A Helical Minibinder for 3-Hexulose-6-Phosphate Synthase

Let us begin with a lysine. It sits on a helix of our target, 3-hexulose-6-phosphate synthase from Clostridia, offering both a positive tip and a long hydrocarbon stem. To one side lies a small nonpolar patch, and to the other, loops with exposed backbone. Every structure and binding effect here came from computation, and none from measurement.

The target sequence: MKLQLSCDLISIDRAVKLAEDILPFIDIIEMGTPFLLQNGINAVKTFKERFPTKLILADMKIMDSGYEEAKMAFEAGADIVTVLAVSSPNTIRNAIVCAKEFGKEVMADMIEVKNIIERAKFLQDLGIDYICVHTAVDNQKSENPLADLYTLKQSIENARLAVAGGIKLENIDAVICEKPDIVIVGGGLTKAPNPREIARAMKEKMENISRIGKDDEICGV

The starting binder, 64 residues long: VPESRAARRDRLAAEAFDRVMIAALRALDDPGLAPETERDLFRIIRAAHKQRRKYMEAYKRRMQ

In silico complex, binder last:
């Protein structure tokens, strides 16, 4: 199980210092969509050069020009790009082709998907690497990403699952118990008063679940 | 960490299945394909993706 830091509404300098502080406990550093809009694609290059042992994810939310936009991110040093799962099949297919040519990966963002099972099976059949369930920032009060995670874990086998949306130390146990492949944390780390202690505690909880297997101790009903 | 012979074998296998997937994905660009042919191409992509995942995970474990 991997921990992903999501950098959204944070300056480059603060994001670098945060990533340095928590580096032993994170596996993936995400350049969030607002972060890319503010800083440009060169932020990916900066973070890949600064943190060469970590996976860099560019949250491009690709919806058009799938090959060209994926190529832009991969040339900058991204290891993973995001596409919108609601995008045209041709766009998603072209992003995946680009990723395969670069030896890189594609994550589908399930935002606004109506039928998550149908779309996830379609994405799996195209060879998507990751499927991310989360609540959009504007819709967080009415959506339940854990129910979606549970549903997808029952329905697909070839894609890895990521979960995002309002995750912090206080609620992470329920998320970990569903055994996603990636847990994505934004504000729960970027706004935390003691991010190193919080990242350590999150990573320890993830490692304990993975070591125990079926989670009889921690995830007992 | 240096790439072992076993790790190299796993990486080469994953890359071979990536090439299969690229070919099948590009074949889906043809608007004249029969629905049966499209379904068979999706089955090929799914099978190749499953194998690619297996070998890439083995590779990552060896490379630590």

That lysine is the target's K100, and the patch is its I96, V97 and L126. The binder laid two helices across this site. The first ran past the target's K100, E101 and R93, while the second followed Q124 through D129 and reached N158 and R160. Each design was made from the running best and compared with it, beginning with the starting binder.

1. We start with I22T and R53M. On the binder's first helix, I22 had rested against the target's K100 and E101. On the second, R53 had hydrogen-bonded to the backbone of target N158 and lain along R160, despite their like charges. This design was expected to be a weaker binder, and it had no reliable placement on the target. Threonine offers less nonpolar surface and methionine cannot donate that hydrogen bond, so either mutation could have been responsible.

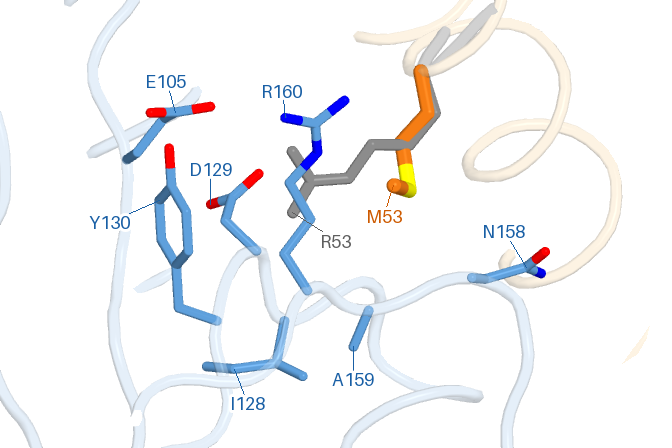
R53M near the target's N158 and R160, with the variant overlaid on the earlier pose, the old side chain in gray, the new one in orange and target residues in blue. Dashes in these pictures mark polar contacts in a single prediction; only those that persist from model to model count as bonds in the text.

2. Next came L25F, on the first helix. The leucine had nestled among the target's R93, I96, V97 and L126, with a backbone hydrogen bond to R93. By the score, the design was far inferior. No convincing pose emerged, which suggests that this patch accommodates a branched aliphatic side chain more readily than a larger, rigid ring.

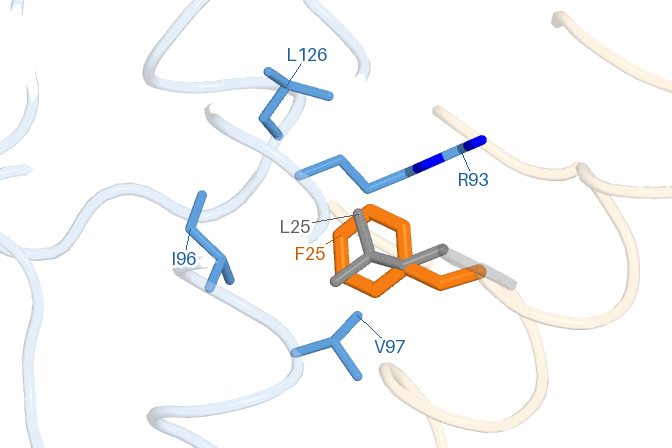
L25F beside the target's R93, I96, V97 and L126.

3. On the second helix we have H49Y. The histidine had touched the target's G127 and N158 and hydrogen-bonded to the backbone of I128. The prediction was for a weaker binder, and its position on the target was uncertain. Tyrosine carries its polar group farther out, so it may have been too long to meet that backbone without crowding the loop.

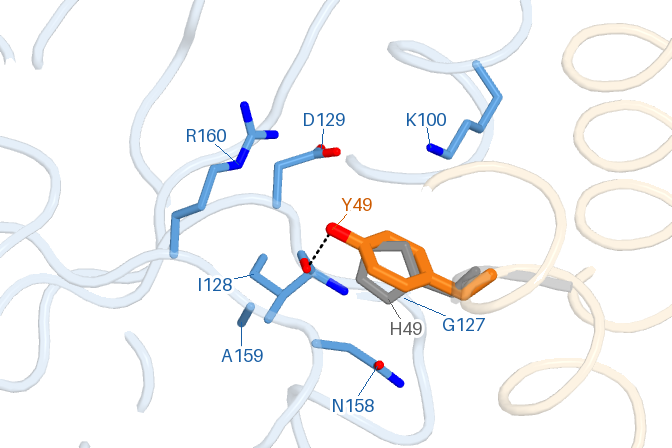
H49Y next to the target's G127, I128, D129 and N158.

4. This design paired F42I with H49Q, both on the second helix. F42 had leaned on the target's D125 and L126, while H49 had contacted G127, I128 and N158. The pair proved superior by the score and became the running best. I42 retained only the D125 contact, but Q49 hydrogen-bonded to the backbones of both G127 and I128. Elsewhere in the binder, R46 settled against D125, R53 bonded to the I128 backbone, and E57 lost its salt bridge to R160. A flexible amide plausibly suits this loop, although we cannot divide the credit between the mutations.

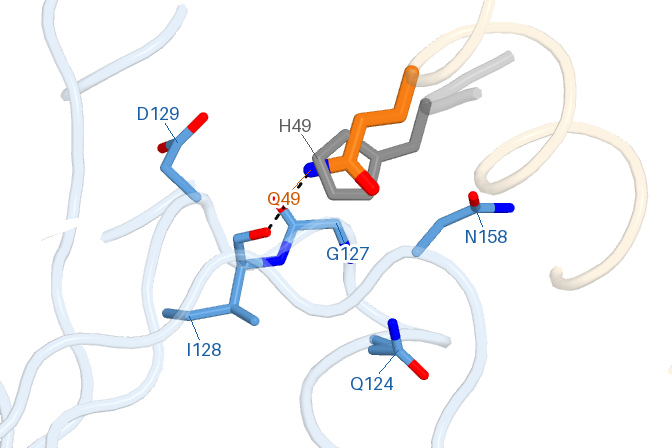
H49Q with the target's Q124, G127, I128, D129 and N158.

5. Now consider D18Q, on the first helix, where the aspartate had lain against the target's K100 and formed a salt bridge with it. The design was expected to be a stronger binder, so D18Q was carried forward. Q18 itself only grazed K100 and G103. However, the binder's R46 now touched Q124, its Q49 hydrogen-bonded to D129, and its R52 lay against K100. Giving up the salt bridge may have let the second helix seat better.

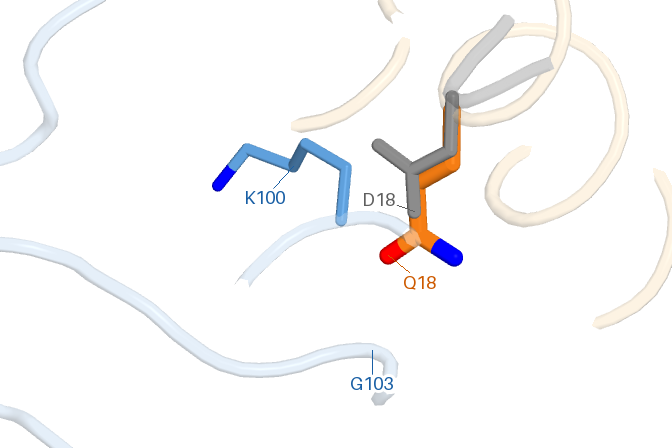
D18Q near the target's K100 and G103.

6. Here the mutations were D29E and I44Q. D29, on the first helix, had formed a salt bridge with the target's R93, whereas I44, on the second, had made no lasting contact. The score rated this design superior, and it took over as the running best. E29 lay against R93 without the salt bridge, and Q44 stayed clear of the target. The contacts do not readily explain the gain, and neither mutation was tested alone.

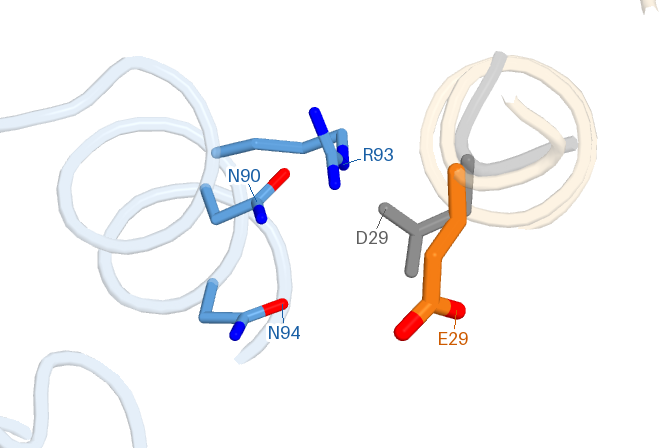
D29E beside the target's N90, R93 and N94.

7. We turn to E29R with R46Y. E29 had rested on the target's R93. R46, on the second helix, had touched Q124 and D125, salt-bridged to D125, and made a backbone hydrogen bond with N158. A much weaker binder was predicted, with no dependable pose. One mutation brought a positive charge toward R93 and the other removed the partner of D125, so both could have spoiled the charge match.

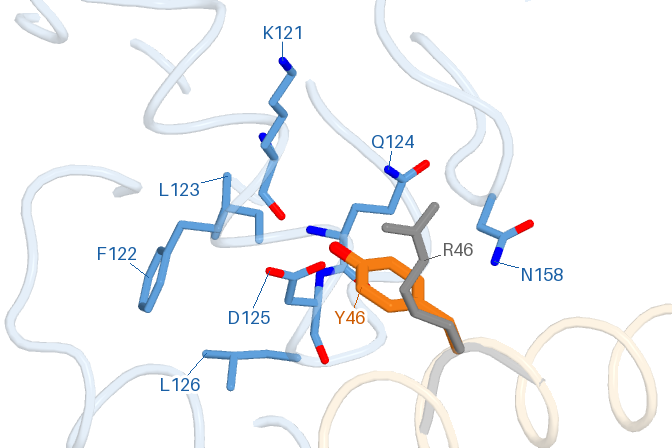
R46Y, overlaid on the earlier pose, near the target's Q124, D125 and N158.

8. E57L changed a glutamate on the second helix that by then only brushed the target's R160. This design came out far inferior by the score and could not be placed with confidence. So faint a contact hardly explains it. Perhaps the negative charge helped offset the nearby arginines on both proteins, which leucine could not do.

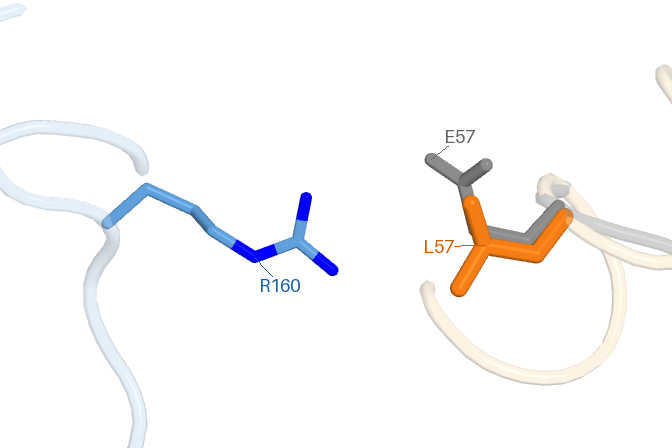
E57L, overlaid on the earlier pose, opposite the target's R160.

9. R52K and R53Q altered neighboring arginines on the second helix. R52 had lain against the target's K100 and salt-bridged to E105 and D129, while R53 had engaged R160 and the backbone of N158. The result was expected to be a far weaker binder, and no settled pose was found. Lysine keeps the charge but lacks arginine's broad hydrogen-bonding head, and glutamine has a shorter reach. Either shortfall might have mattered.

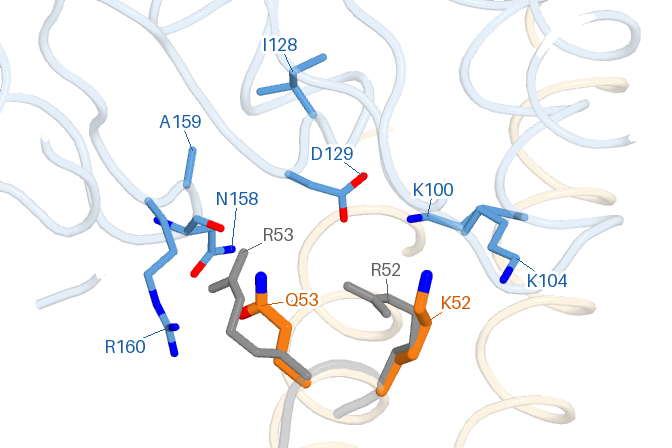
R52K and R53Q, overlaid on the earlier pose, near the target's K100, D129, N158 and R160.

10. The next pair was Q49Y and R53Y. Q49 had hydrogen-bonded to the target's D129 and the backbones of G127 and I128, and R53 had contacted N158 and R160. By the score, the design was inferior by a wide margin. Its placement was again doubtful. As with H49Y, a bulky ring probably fitted poorly against the loop, though the loss of R53 may have contributed too.

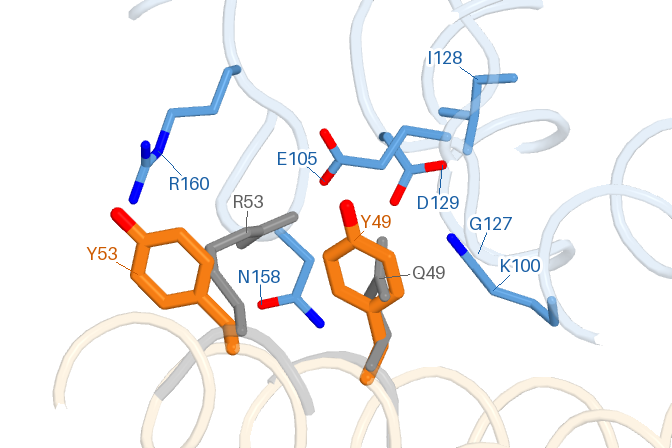
Q49Y and R53Y, overlaid on the earlier pose, by the target's G127, I128, D129, N158 and R160.

11. With M21Q and R52T, both helices changed. M21 had covered the target's K100 and G127, and R52 had spanned K100, E105 and D129. This design was expected to be a much weaker binder. Q21 touched K100 and hydrogen-bonded to it but left G127, and T52 made no persistent contact. The binder's L25 traded I96 for K100, its R26 left V97, and its Q49 lost the bond to D129. The new hydrogen bond apparently could not make up for the missing salt bridges and altered packing.

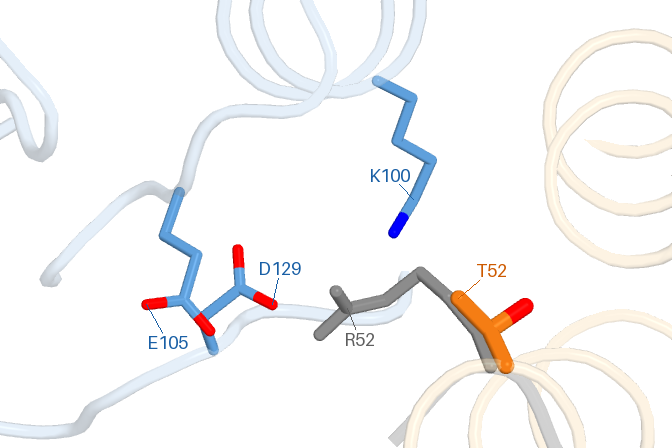
R52T facing the target's K100, E105 and D129.

12. R26A trimmed an arginine on the first helix that had lain over the target's V97 and formed a salt bridge with E101. The score put this design far below the running best, and no trustworthy pose remained. Because the mutation stood alone, we can reasonably infer that the arginine mattered, probably through both its stem and its charge.

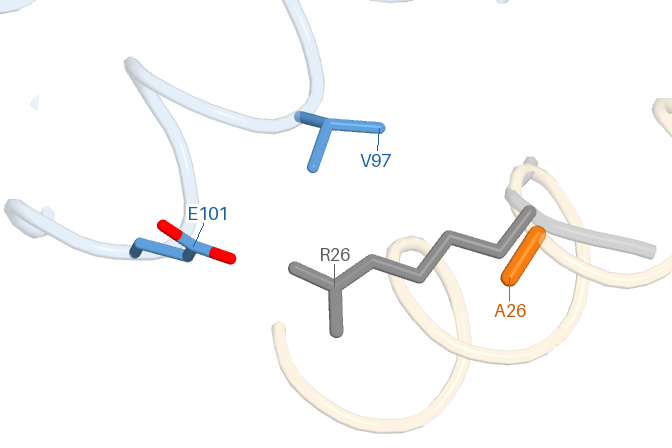
R26A, overlaid on the earlier pose, beside the target's V97 and E101.

13. Then came E29Y and I42V. E29 had contacted the target's R93, and I42 had contacted D125. The design was markedly inferior by the score. The binder shifted, with Y29 making a backbone hydrogen bond to the target's E112, V42 losing steady contact, and the binder's R26 leaving V97. The larger ring, the shorter valine, or both may have unsettled the original arrangement.

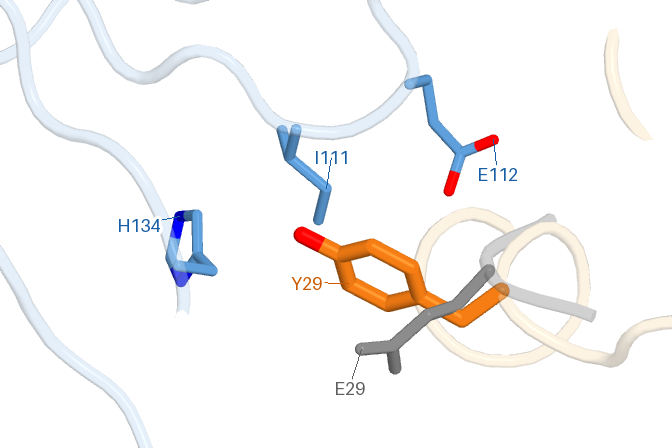
E29Y near the target's I111, E112 and H134, with the old binder overlaid on the new pose.

14. This design combined I22Y and R53Q. I22 had sat against the target's K100 and E101, and R53 had reached N158 and R160. It was predicted to be a far weaker binder and lacked a credible pose. Tyrosine may have crowded the target helix, or glutamine may have fallen short of the arginine's partners. Every design that replaced R53 fared worse, but each carried another mutation as well.

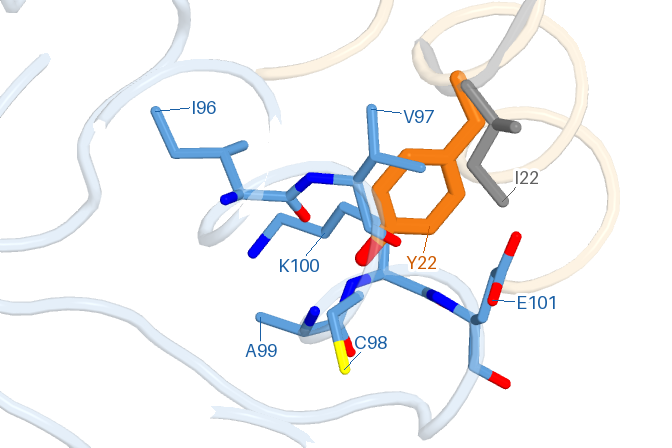
I22Y, overlaid on the earlier pose, alongside the target's V97, K100 and E101.

15. E29D and I45V each shortened a side chain by one carbon. E29 had lain on the target's R93, and I45, on the second helix, against L126. The score ranked this design as greatly inferior. D29 restored the salt bridge to R93, V45 still touched L126, and the binder's Q18 bonded to the K100 backbone. However, the binder's R52 lost its contact with K100 and its salt bridge to E105. The shorter side chains may have reseated the helices at that arginine's expense.

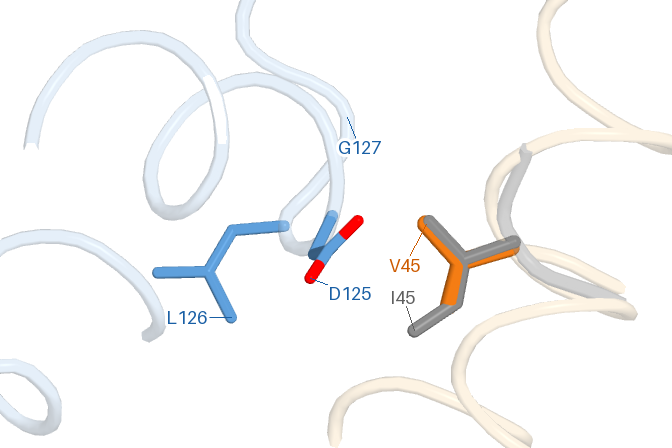
I45V next to the target's D125, L126 and G127.

The best design overall was therefore the sixth, carrying D18Q, D29E, F42I, I44Q and H49Q. Its interface was predicted with confidence, and it was expected to be a far stronger binder than the starting design.

Its sequence: VPESRAARRDRLAAEAFQRVMIAALRALEDPGLAPETERDLIRQIRAAQKQRRKYMEAYKRRMQ

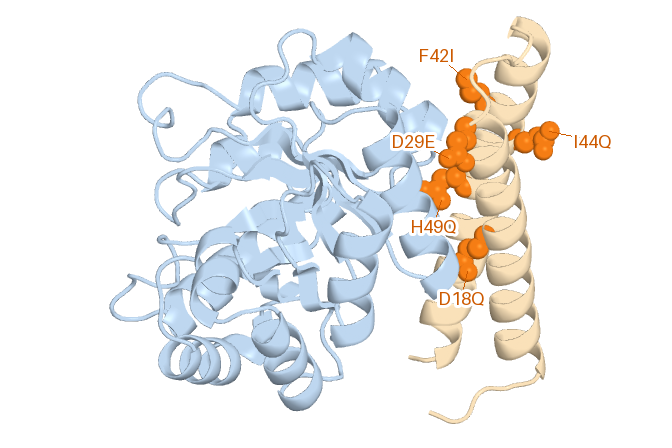
The whole final complex, with the target in pale blue, the binder in pale orange and the side chains that differ from the start as orange spheres.

So what does this target want? On the binder's first helix, the predictions favor leucine at 25 for the patch of I96, V97 and L126, and arginine at 26 for V97 and E101. Beside the target's K100, they prefer glutamine to aspartate at 18. Paired mutations give more tentative support to nonpolar M21 and I22, and to glutamate at 29 against the target's R93.

On the second helix, the predictions favor keeping E57 near the target's R160. With the same caution about pairs, they favor isoleucines at 42 and 45 against D125 and L126, and glutamine at 49 for the backbones of G127 and I128. They also point to long arginines: R46 for D125, R52 for E105 and D129, and R53 for N158 and R160.

They argue against phenylalanine at 25, tyrosine at 49 and shortening the interface arginines. Finally, they caution against judging a design by any one salt bridge, since each predicted gain here gave one up.